Student: The target is NHP2-like protein 1, an RNA-binding protein. The site combines a loop near its N-terminus with a helical surface carrying both hydrophobic and acidic side chains.

Target sequence: MTEPEVNPKAYPLADATLTKTILDLVQQASNYKQLRKGANEATKTLNRGISEFIVMAADAEPLEIILHLPLLCEDKNVPYVFVRSKQALGRACGVSRPVIATSVTIKEGSQLKPQIQSVQMAIERLLV

Starting minibinder, 89 residues: NPILRFFREILRDMYLDGFSSAPKVRRIAYRVRELRRRVRRMGNREMSELADRLVDAVERIARGERELDQDVFRTLIRLRRLIRRAAEQ

Predicted structure:
């Protein structure tokens, strides 16, 4: 099975195993009300300092509309990662439309904290 | 920090439009050579090696000998993080 090429600017790109882990966590974050959807909402969480990590879709068209997010994440020291499919990200968010960017947000006392930390470490390992 | 500000301008160009034409790629190549010069003065071996790899990659892309790939962005981000860490000391 040949996987489609992704834009090289969609860096770092999660592999299939990490993608499943990330999307499962995004769905849980939505259920726990720790999720903001959309490029503008993700930007707001980064500027407010309330983002745990950012997930973007590599097949956003055009990709350039979300490429300010990696720059902002680097400035704010927030982990960020691309998954291949905006359709899959939309389904993980619990909506019937594509989603090209999400932010998993900080919530004190969250039961998701160990899973969030595990994903944050996995994302950072992609940059080694 | 002047080197980080210079780096951010390069990074923005590479993400957005810096590879869309031969003149723009040549401009990127010029700027990464200047970045390498500044990085080498910092005396850090890993930073210098990453800067060398970045210059080589961009120059090969400019000559049509290499395609843009994710390794270029890995090198770029890794280098930025090392520079930032050093600057925060």
């Amino acid at each position: 099975m040949t996987e489609p090429e992704v834009n090289p600017k969609a860096y770092p790109l999660a592999d299939a195993t990490l993608t499943k882990t990330i999307l499962d966590l995004v769905q849980q974050a939505s259920n726990y009300k720790q999720l903001r959807k959309g490029a503008n909402e993700a930007t707001k969480t980064l500027n407010r300092g309330i983002s745990e990590f950012i997930v973007m879709a590599a097949d956003a068209e055009p990709l350039e509309i979300i490429l300010h997010l990696p720059l902002l994440c680097e400035d704010k020291n927030v982990p960020y990662v691309f998954v291949r499919s905006k359709q899959a990200l939309g389904r993980a968010c619990g909506v019937s439309r594509p989603v090209i960017a999400t932010s998993v947000t900080i919530k004190e006392g969250s039961q998701l904290k160990p899973q969030i930390q595990s994903v944050q470490m996995a994302i950072e390992r992609l940059l080694v | 920090n002047p080197i980080l500000r210079f780096f951010r301008e390069i990074l923005r160009d590479m993400y957005l439009d810096g590879f869309s034409s031969a003149p723009k790629v040549r401009r990127i190549a010029y700027r990464v050579r200047e970045l390498r010069r500044r990085v080498r003065r910092m005396g850090n071996r890993e930073m210098s090696e990453l800067a060398d790899r970045l210059v080589d990659a961009v120059e090969r892309i400019a000559r049509g000998e290499r395609e843009l790939d994710q390794d270029v962005f890995r090198t770029l981000i890794r280098l930025r993080r090392l520079i930032r860490r050093a600057a925060e000391q």

How do they meet?

Tutor: All structures and outcomes here are computed, with no experimental confirmation. On binder helix 1, Leu11, Arg12 and Tyr15 gather around target Leu71. On helix 4, Gln70 and Phe73 rest against target Pro8 and Tyr11, while Arg80, Arg81 and Arg84 face an acidic patch around target Glu74 and Asp75. This design is our first baseline, the best so far, and every edit is to the binder.

Student: How does the variant with D69M, Q70W and F73Y stack up against it?

Tutor: Far behind in predicted binding. Binder Asp69, in the loop before helix 4, only grazes target Pro8, but Gln70 hydrogen-bonds to the backbone of target Ala10, and Phe73 lies along the same target loop. The variant has no reliable placement. Larger side chains may crowd that loop, though no single edit can be blamed.

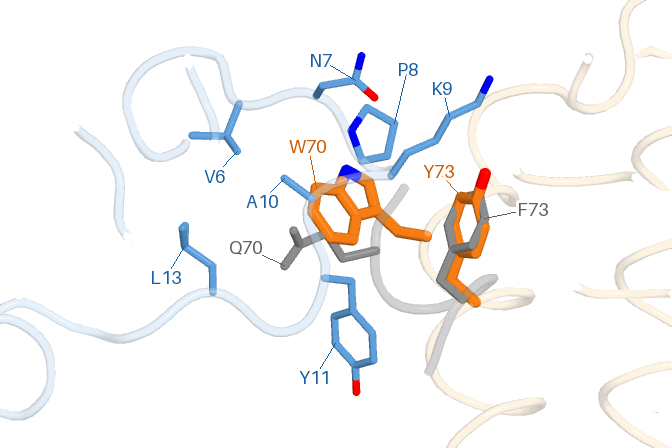
Q70W and F73Y beside target Pro8, Ala10 and Tyr11, with old side chains gray, new ones orange and target residues blue. The close-ups each come from a single predicted structure, whose polar contacts are dashed; the text follows the consensus of the predictions, so the two can differ.

Student: Which direction does binding move with D69S and R84H?

Tutor: It is predicted to stay about flat, so the baseline stands. Binder Ser69 brushes target Pro8 as the aspartate does. His84 has no steady contact, giving up the arginine's hydrogen bonds to the backbone of target Glu74 and Asp75. Those bonds seem dispensable in this setting.

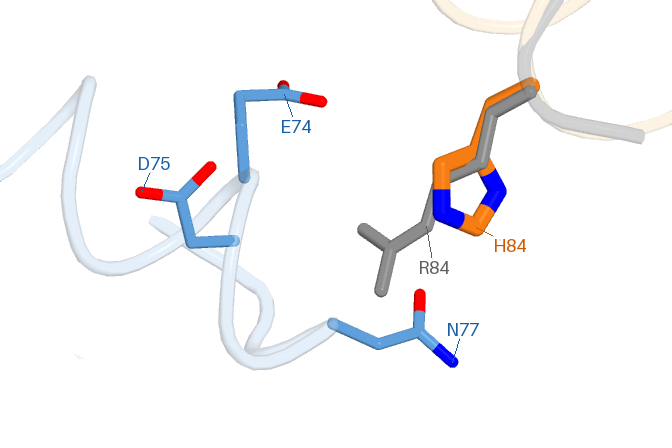
R84H beside target Glu74, Asp75 and Asn77.

Student: Does binding go down after R8V, D69P and R84M?

Tutor: Yes, predicted binding drops steeply, and the binder's position becomes uncertain. Valine cannot reproduce the salt bridge from Arg8, on binder helix 1, to target Asp75, nor can methionine replace Arg84's side-chain hydrogen bonding. Proline may also constrain the binder loop. Since positions 69 and 84 tolerate the previous edits, the lost bridge and the proline are plausible suspects.

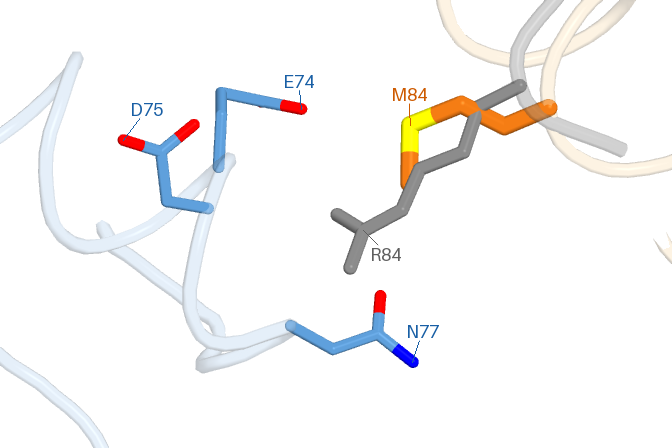
R84M overlaid on the baseline pose, near target Glu74, Asp75 and Asn77.

Student: Predict the consequence of Y15L and Q70H for target engagement.

Tutor: Little change is expected, so neither edit is kept. Binder Leu15 retains the backbone hydrogen bond to target Lys9 and the contact with Leu71, but lacks the tyrosine's reach to Leu67 and Pro70. Binder His70 bonds to the backbone of target Pro8 as well as Ala10. Gains and losses may cancel.

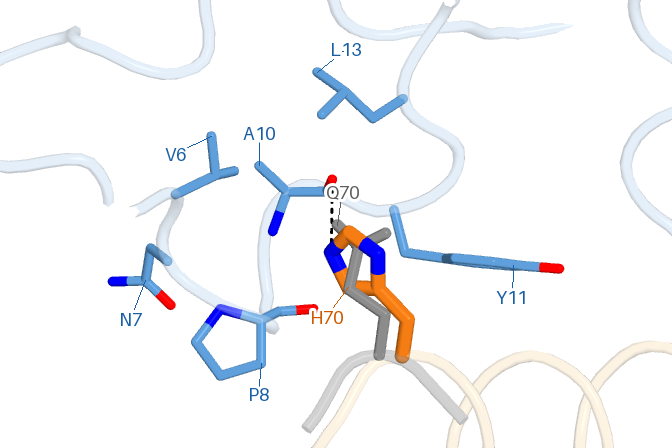
Q70H beside target Pro8, Ala10, Tyr11 and Leu13.

Student: How does F73E with R81D compare with the baseline?

Tutor: It is predicted to fall far behind, with no dependable bound arrangement. Binder Phe73 normally covers target Pro8, Lys9 and Tyr11, while Arg81 forms salt bridges with target Glu74 and Glu124. The edits probably put a charge on a largely nonpolar surface and an acid among acids.

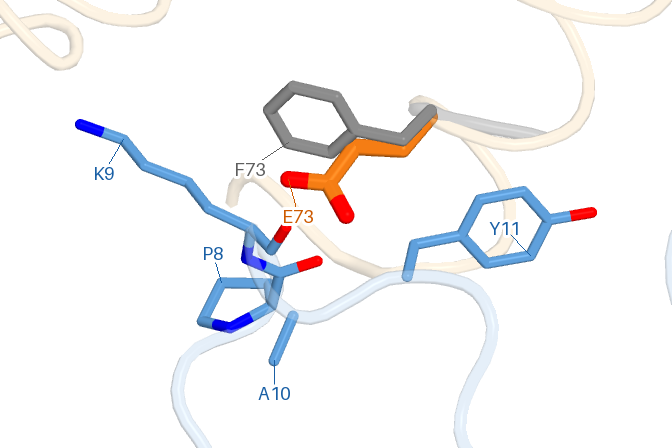
F73E overlaid on the baseline pose, near target Pro8, Lys9 and Tyr11.

Student: Which way does binding move with L11H and F73M?

Tutor: Upward in the prediction, and both edits enter the baseline. Binder His11 sits on target Leu71 just as leucine does, and Met73 keeps only target Tyr11 among the phenylalanine's partners. Elsewhere, binder Leu68 gains target Lys9, binder Ile77 gains target Tyr11, and a salt bridge to target Glu74 passes from Arg80 to Arg84. Flexible methionine may let its neighbours settle, but the two edits' effects cannot be separated.

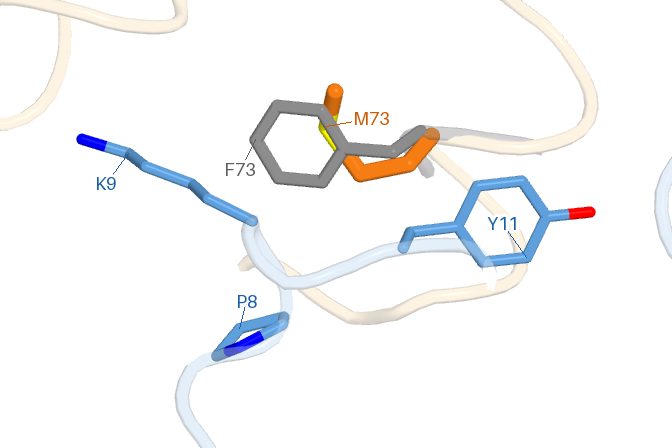
F73M beside target Pro8, Lys9 and Tyr11.

Student: Does binding fall with Y15W and R81K?

Tutor: Yes, predicted binding falls sharply. Binder Trp15 keeps the tyrosine's contacts. Lys81 still pairs with target Glu74 but loses Glu124, and binder Arg84 loses a hydrogen bond to target Asn77. Lysine may be a poor substitute for arginine's broad charged tip, though these modest contact changes hardly explain so large a drop.

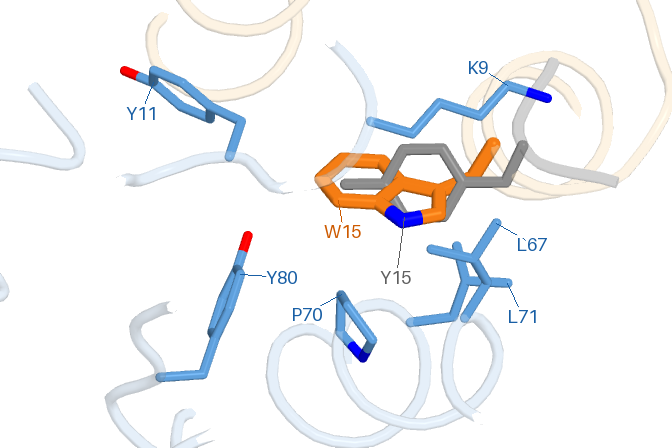
Y15W beside target Lys9, Leu67, Pro70 and Leu71.

Student: What should H11M and R81Y do to engagement?

Tutor: Weaker engagement is predicted. Binder Met11 keeps target Leu71 and adds Glu74. Tyr81 lies against target Glu124 and Val128 without the arginine's salt bridges, and binder Arg80 loses its bridge to target Asp75. The added packing apparently fails to repay the lost charge pairing.

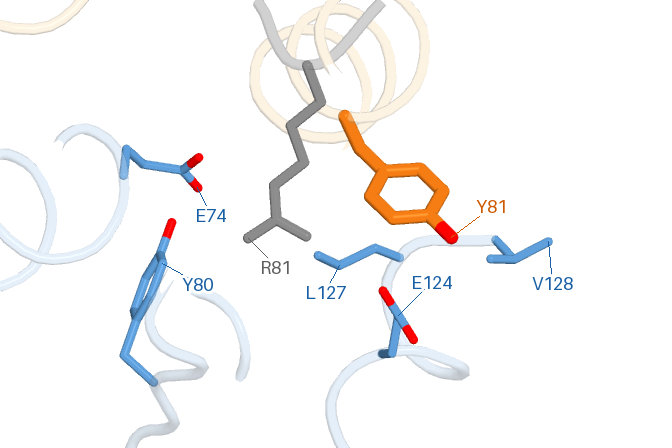
R81Y beside target Glu74, Glu124, Leu127 and Val128.

Student: How does R12L with L16R stack up?

Tutor: Roughly level in predicted binding, so the baseline is unchanged. On binder helix 1, Leu12 touches target Leu71 as the arginine does, suggesting that this contact needs no charge. Position 16 stays peripheral, with leucine skimming target Leu67 and arginine skimming target Lys9 and Glu64.

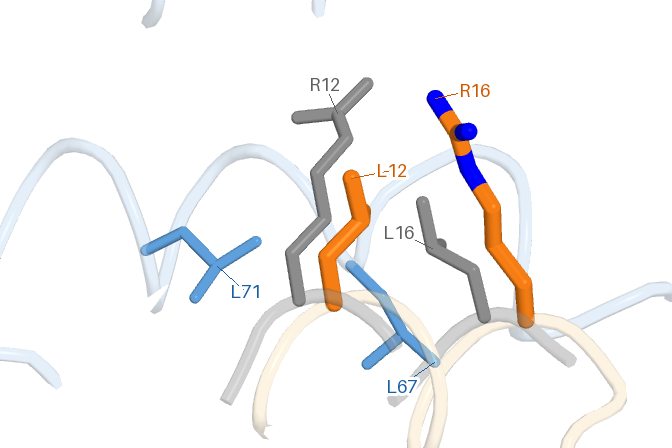
R12L and L16R beside target Leu67 and Leu71.

Student: Where does binding go with L16F and Q70H?

Tutor: Upward, as modelled, and both are carried forward. Binder Phe16 turns a glancing contact into packing against target Glu64 and Leu67. His70 keeps the glutamine's partners and adds target Leu13 and a hydrogen bond to the Pro8 backbone. Both rings plausibly fill available space. Q70H also appears in a level variant, so it cannot take the credit alone.

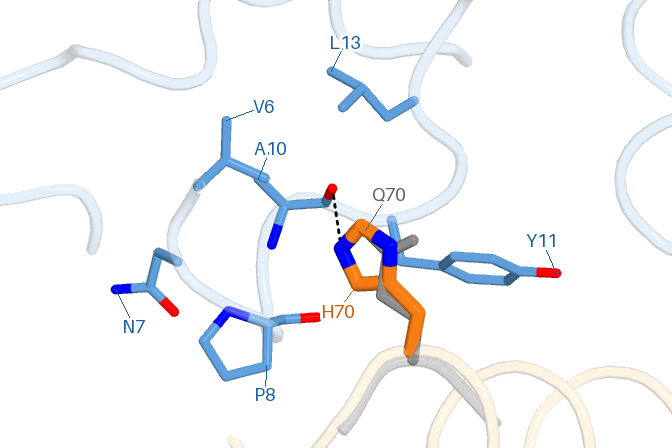
Q70H against target Pro8, Ala10, Tyr11 and Leu13.

Student: Is binding lower after H11I and R81E?

Tutor: Yes, far lower in the prediction, which finds no convincing complex. In the baseline, binder His11 meets target Leu71 and Arg81 pairs with target Glu74. Leucine and methionine at position 11 also reach Leu71, so I suspect chiefly repulsion from the new glutamate.

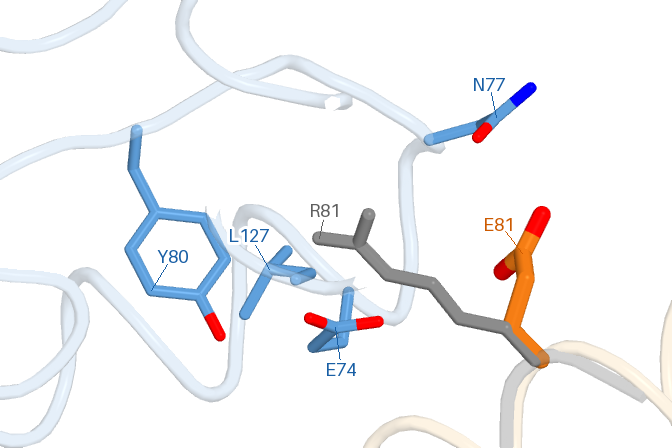
R81E overlaid on the baseline pose, near target Glu74, Asn77, Tyr80 and Leu127.

Student: Predict the effect of R78E and R81Y.

Tutor: Much weaker engagement is expected. On binder helix 4, Arg78 leans on target Leu127, which Glu78 scarcely reaches. Tyr81 hydrogen-bonds to target Glu124 and contacts Leu127 and Val128, but gives up the bridge to Glu74. Binder His70 also loses its bonds to the target backbone. Removing positive charge near this acidic region is a likely cause.

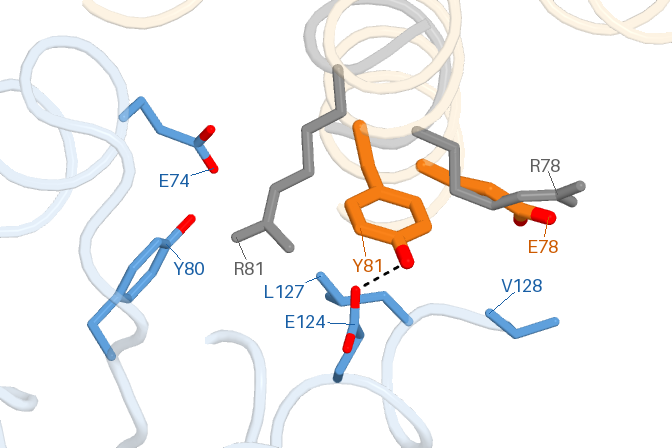
R81Y and R78E beside target Glu74, Glu124, Leu127 and Val128.

Student: How does the variant with Y15Q, R80L and R81E compare?

Tutor: Far behind in predicted binding, with no trustworthy placement. Binder Tyr15 covers target Leu67, Pro70 and Leu71, a hydrophobic patch that glutamine should suit less well. The other edits remove the arginines that pair with target Asp75 and Glu74. Any of these could contribute.

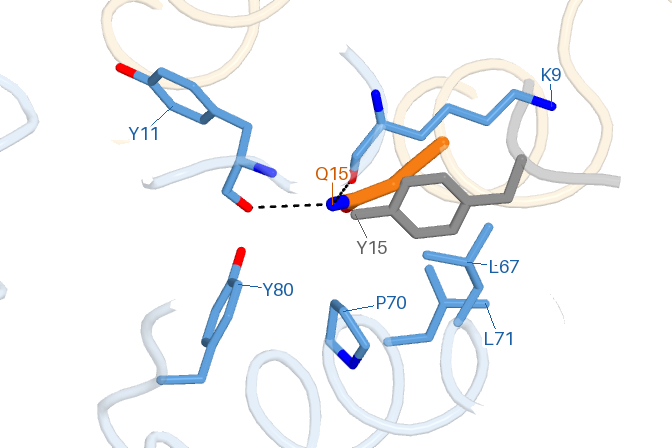
Y15Q beside target Lys9, Leu67, Pro70 and Leu71.

Student: Which direction does binding take with Y15L, I28L and R74K?

Tutor: Predicted binding rises, and all three join the baseline. Binder Leu15 keeps target Leu67, Leu71 and the backbone bond to Lys9, while losing Pro70. On helix 4, Lys74 still rests on target Tyr11, trading the arginine's hydrogen bond there for one to the Val128 backbone and packing against Leu127. Position 28, on binder helix 2, has no steady target contact before or after. The new link to the target's C-terminus may help, but no variant isolates it.

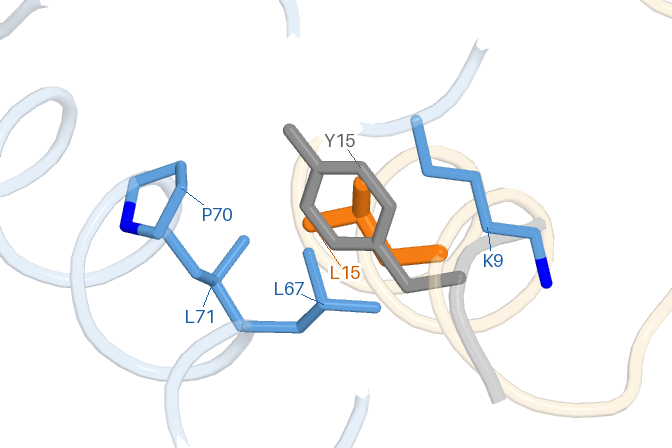
Y15L beside target Lys9, Leu67, Pro70 and Leu71.

Student: Does binding decline with D69W and H70W?

Tutor: Yes, a large decline is predicted. Binder Trp69 gains packing on target Pro8 and Lys9 and a bond to the Pro8 backbone. However, Trp70 loses target Leu13 and the Ala10 hydrogen bond, binder Leu68 leaves the target loop, and binder Phe16 loses a backbone bond to target Lys9. The bulky rings seem to make contacts at their neighbours' expense.

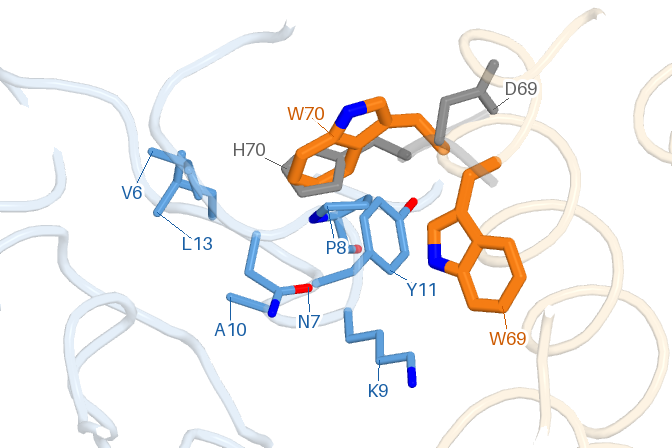
H70W and D69W beside target Pro8, Lys9, Ala10 and Tyr11.

Student: What consequence do D69L and R84K have for engagement?

Tutor: It is predicted to weaken, so neither is kept. Binder Leu69 settles onto target Pro8, but binder Leu68 and His70 come away from it. Lys84 hydrogen-bonds to target Asn77 and the Glu74 backbone, yet lacks the arginine's salt bridge to Glu74. Either the disturbed loop or the lost bridge could matter.

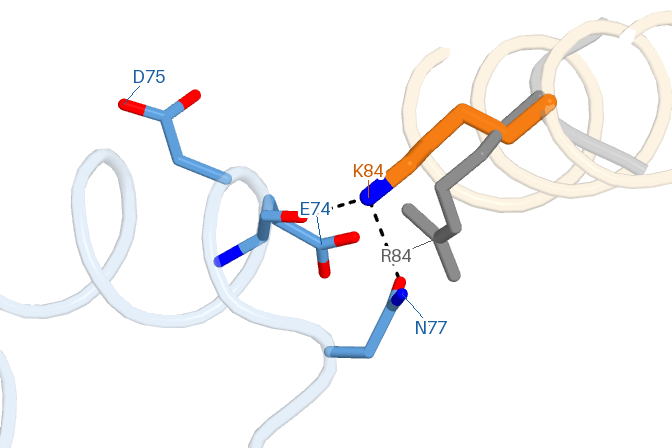
R84K beside target Glu74, Asp75 and Asn77.

Student: Which design is best overall?

Tutor: The one carrying L11H, Y15L, L16F, I28L, Q70H, F73M and R74K. Its predicted binding is far better than the start's, and its interface is modelled with confidence.

Final sequence: NPILRFFREIHRDMLFDGFSSAPKVRRLAYRVRELRRRVRRMGNREMSELADRLVDAVERIARGERELDHDVMKTLIRLRRLIRRAAEQ

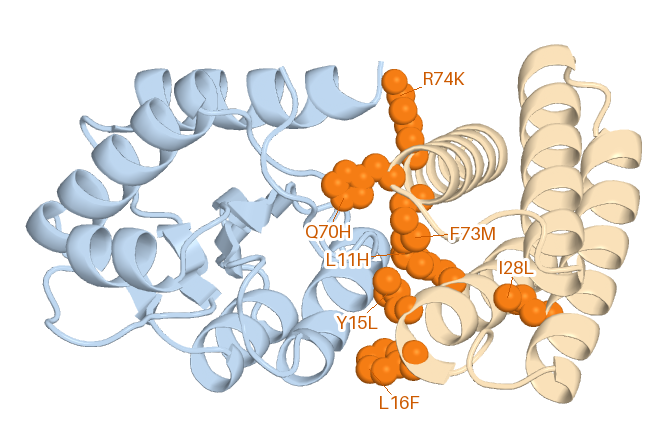
The whole final complex, with the target pale blue, the binder pale orange and side chains that differ from the start as orange spheres.

Student: What does this target want from a binder?

Tutor: The predictions favor positive charge facing target Glu74 and Asp75, supplied by arginines at binder positions 8, 80, 81 and 84. Every variant replacing Arg81 fares worse, even with lysine, though always alongside other edits. Position 84 can be more forgiving.

Over target Leu67 and Leu71, they favor side chains that pack from binder helix 1: histidine at 11, arginine or leucine at 12, leucine or tyrosine at 15, and phenylalanine at 16. Along the target's N-terminal loop and C-terminus, they favor hydrophobic binder Leu68, Met73 and Ile77, with His70 and Lys74 hydrogen-bonding to the target backbone.

They argue against acids at binder positions 73, 78 and 81, tryptophan at 70, and large hydrophobic residues or proline at 69. Because the edits come in groups, each preference remains an inference.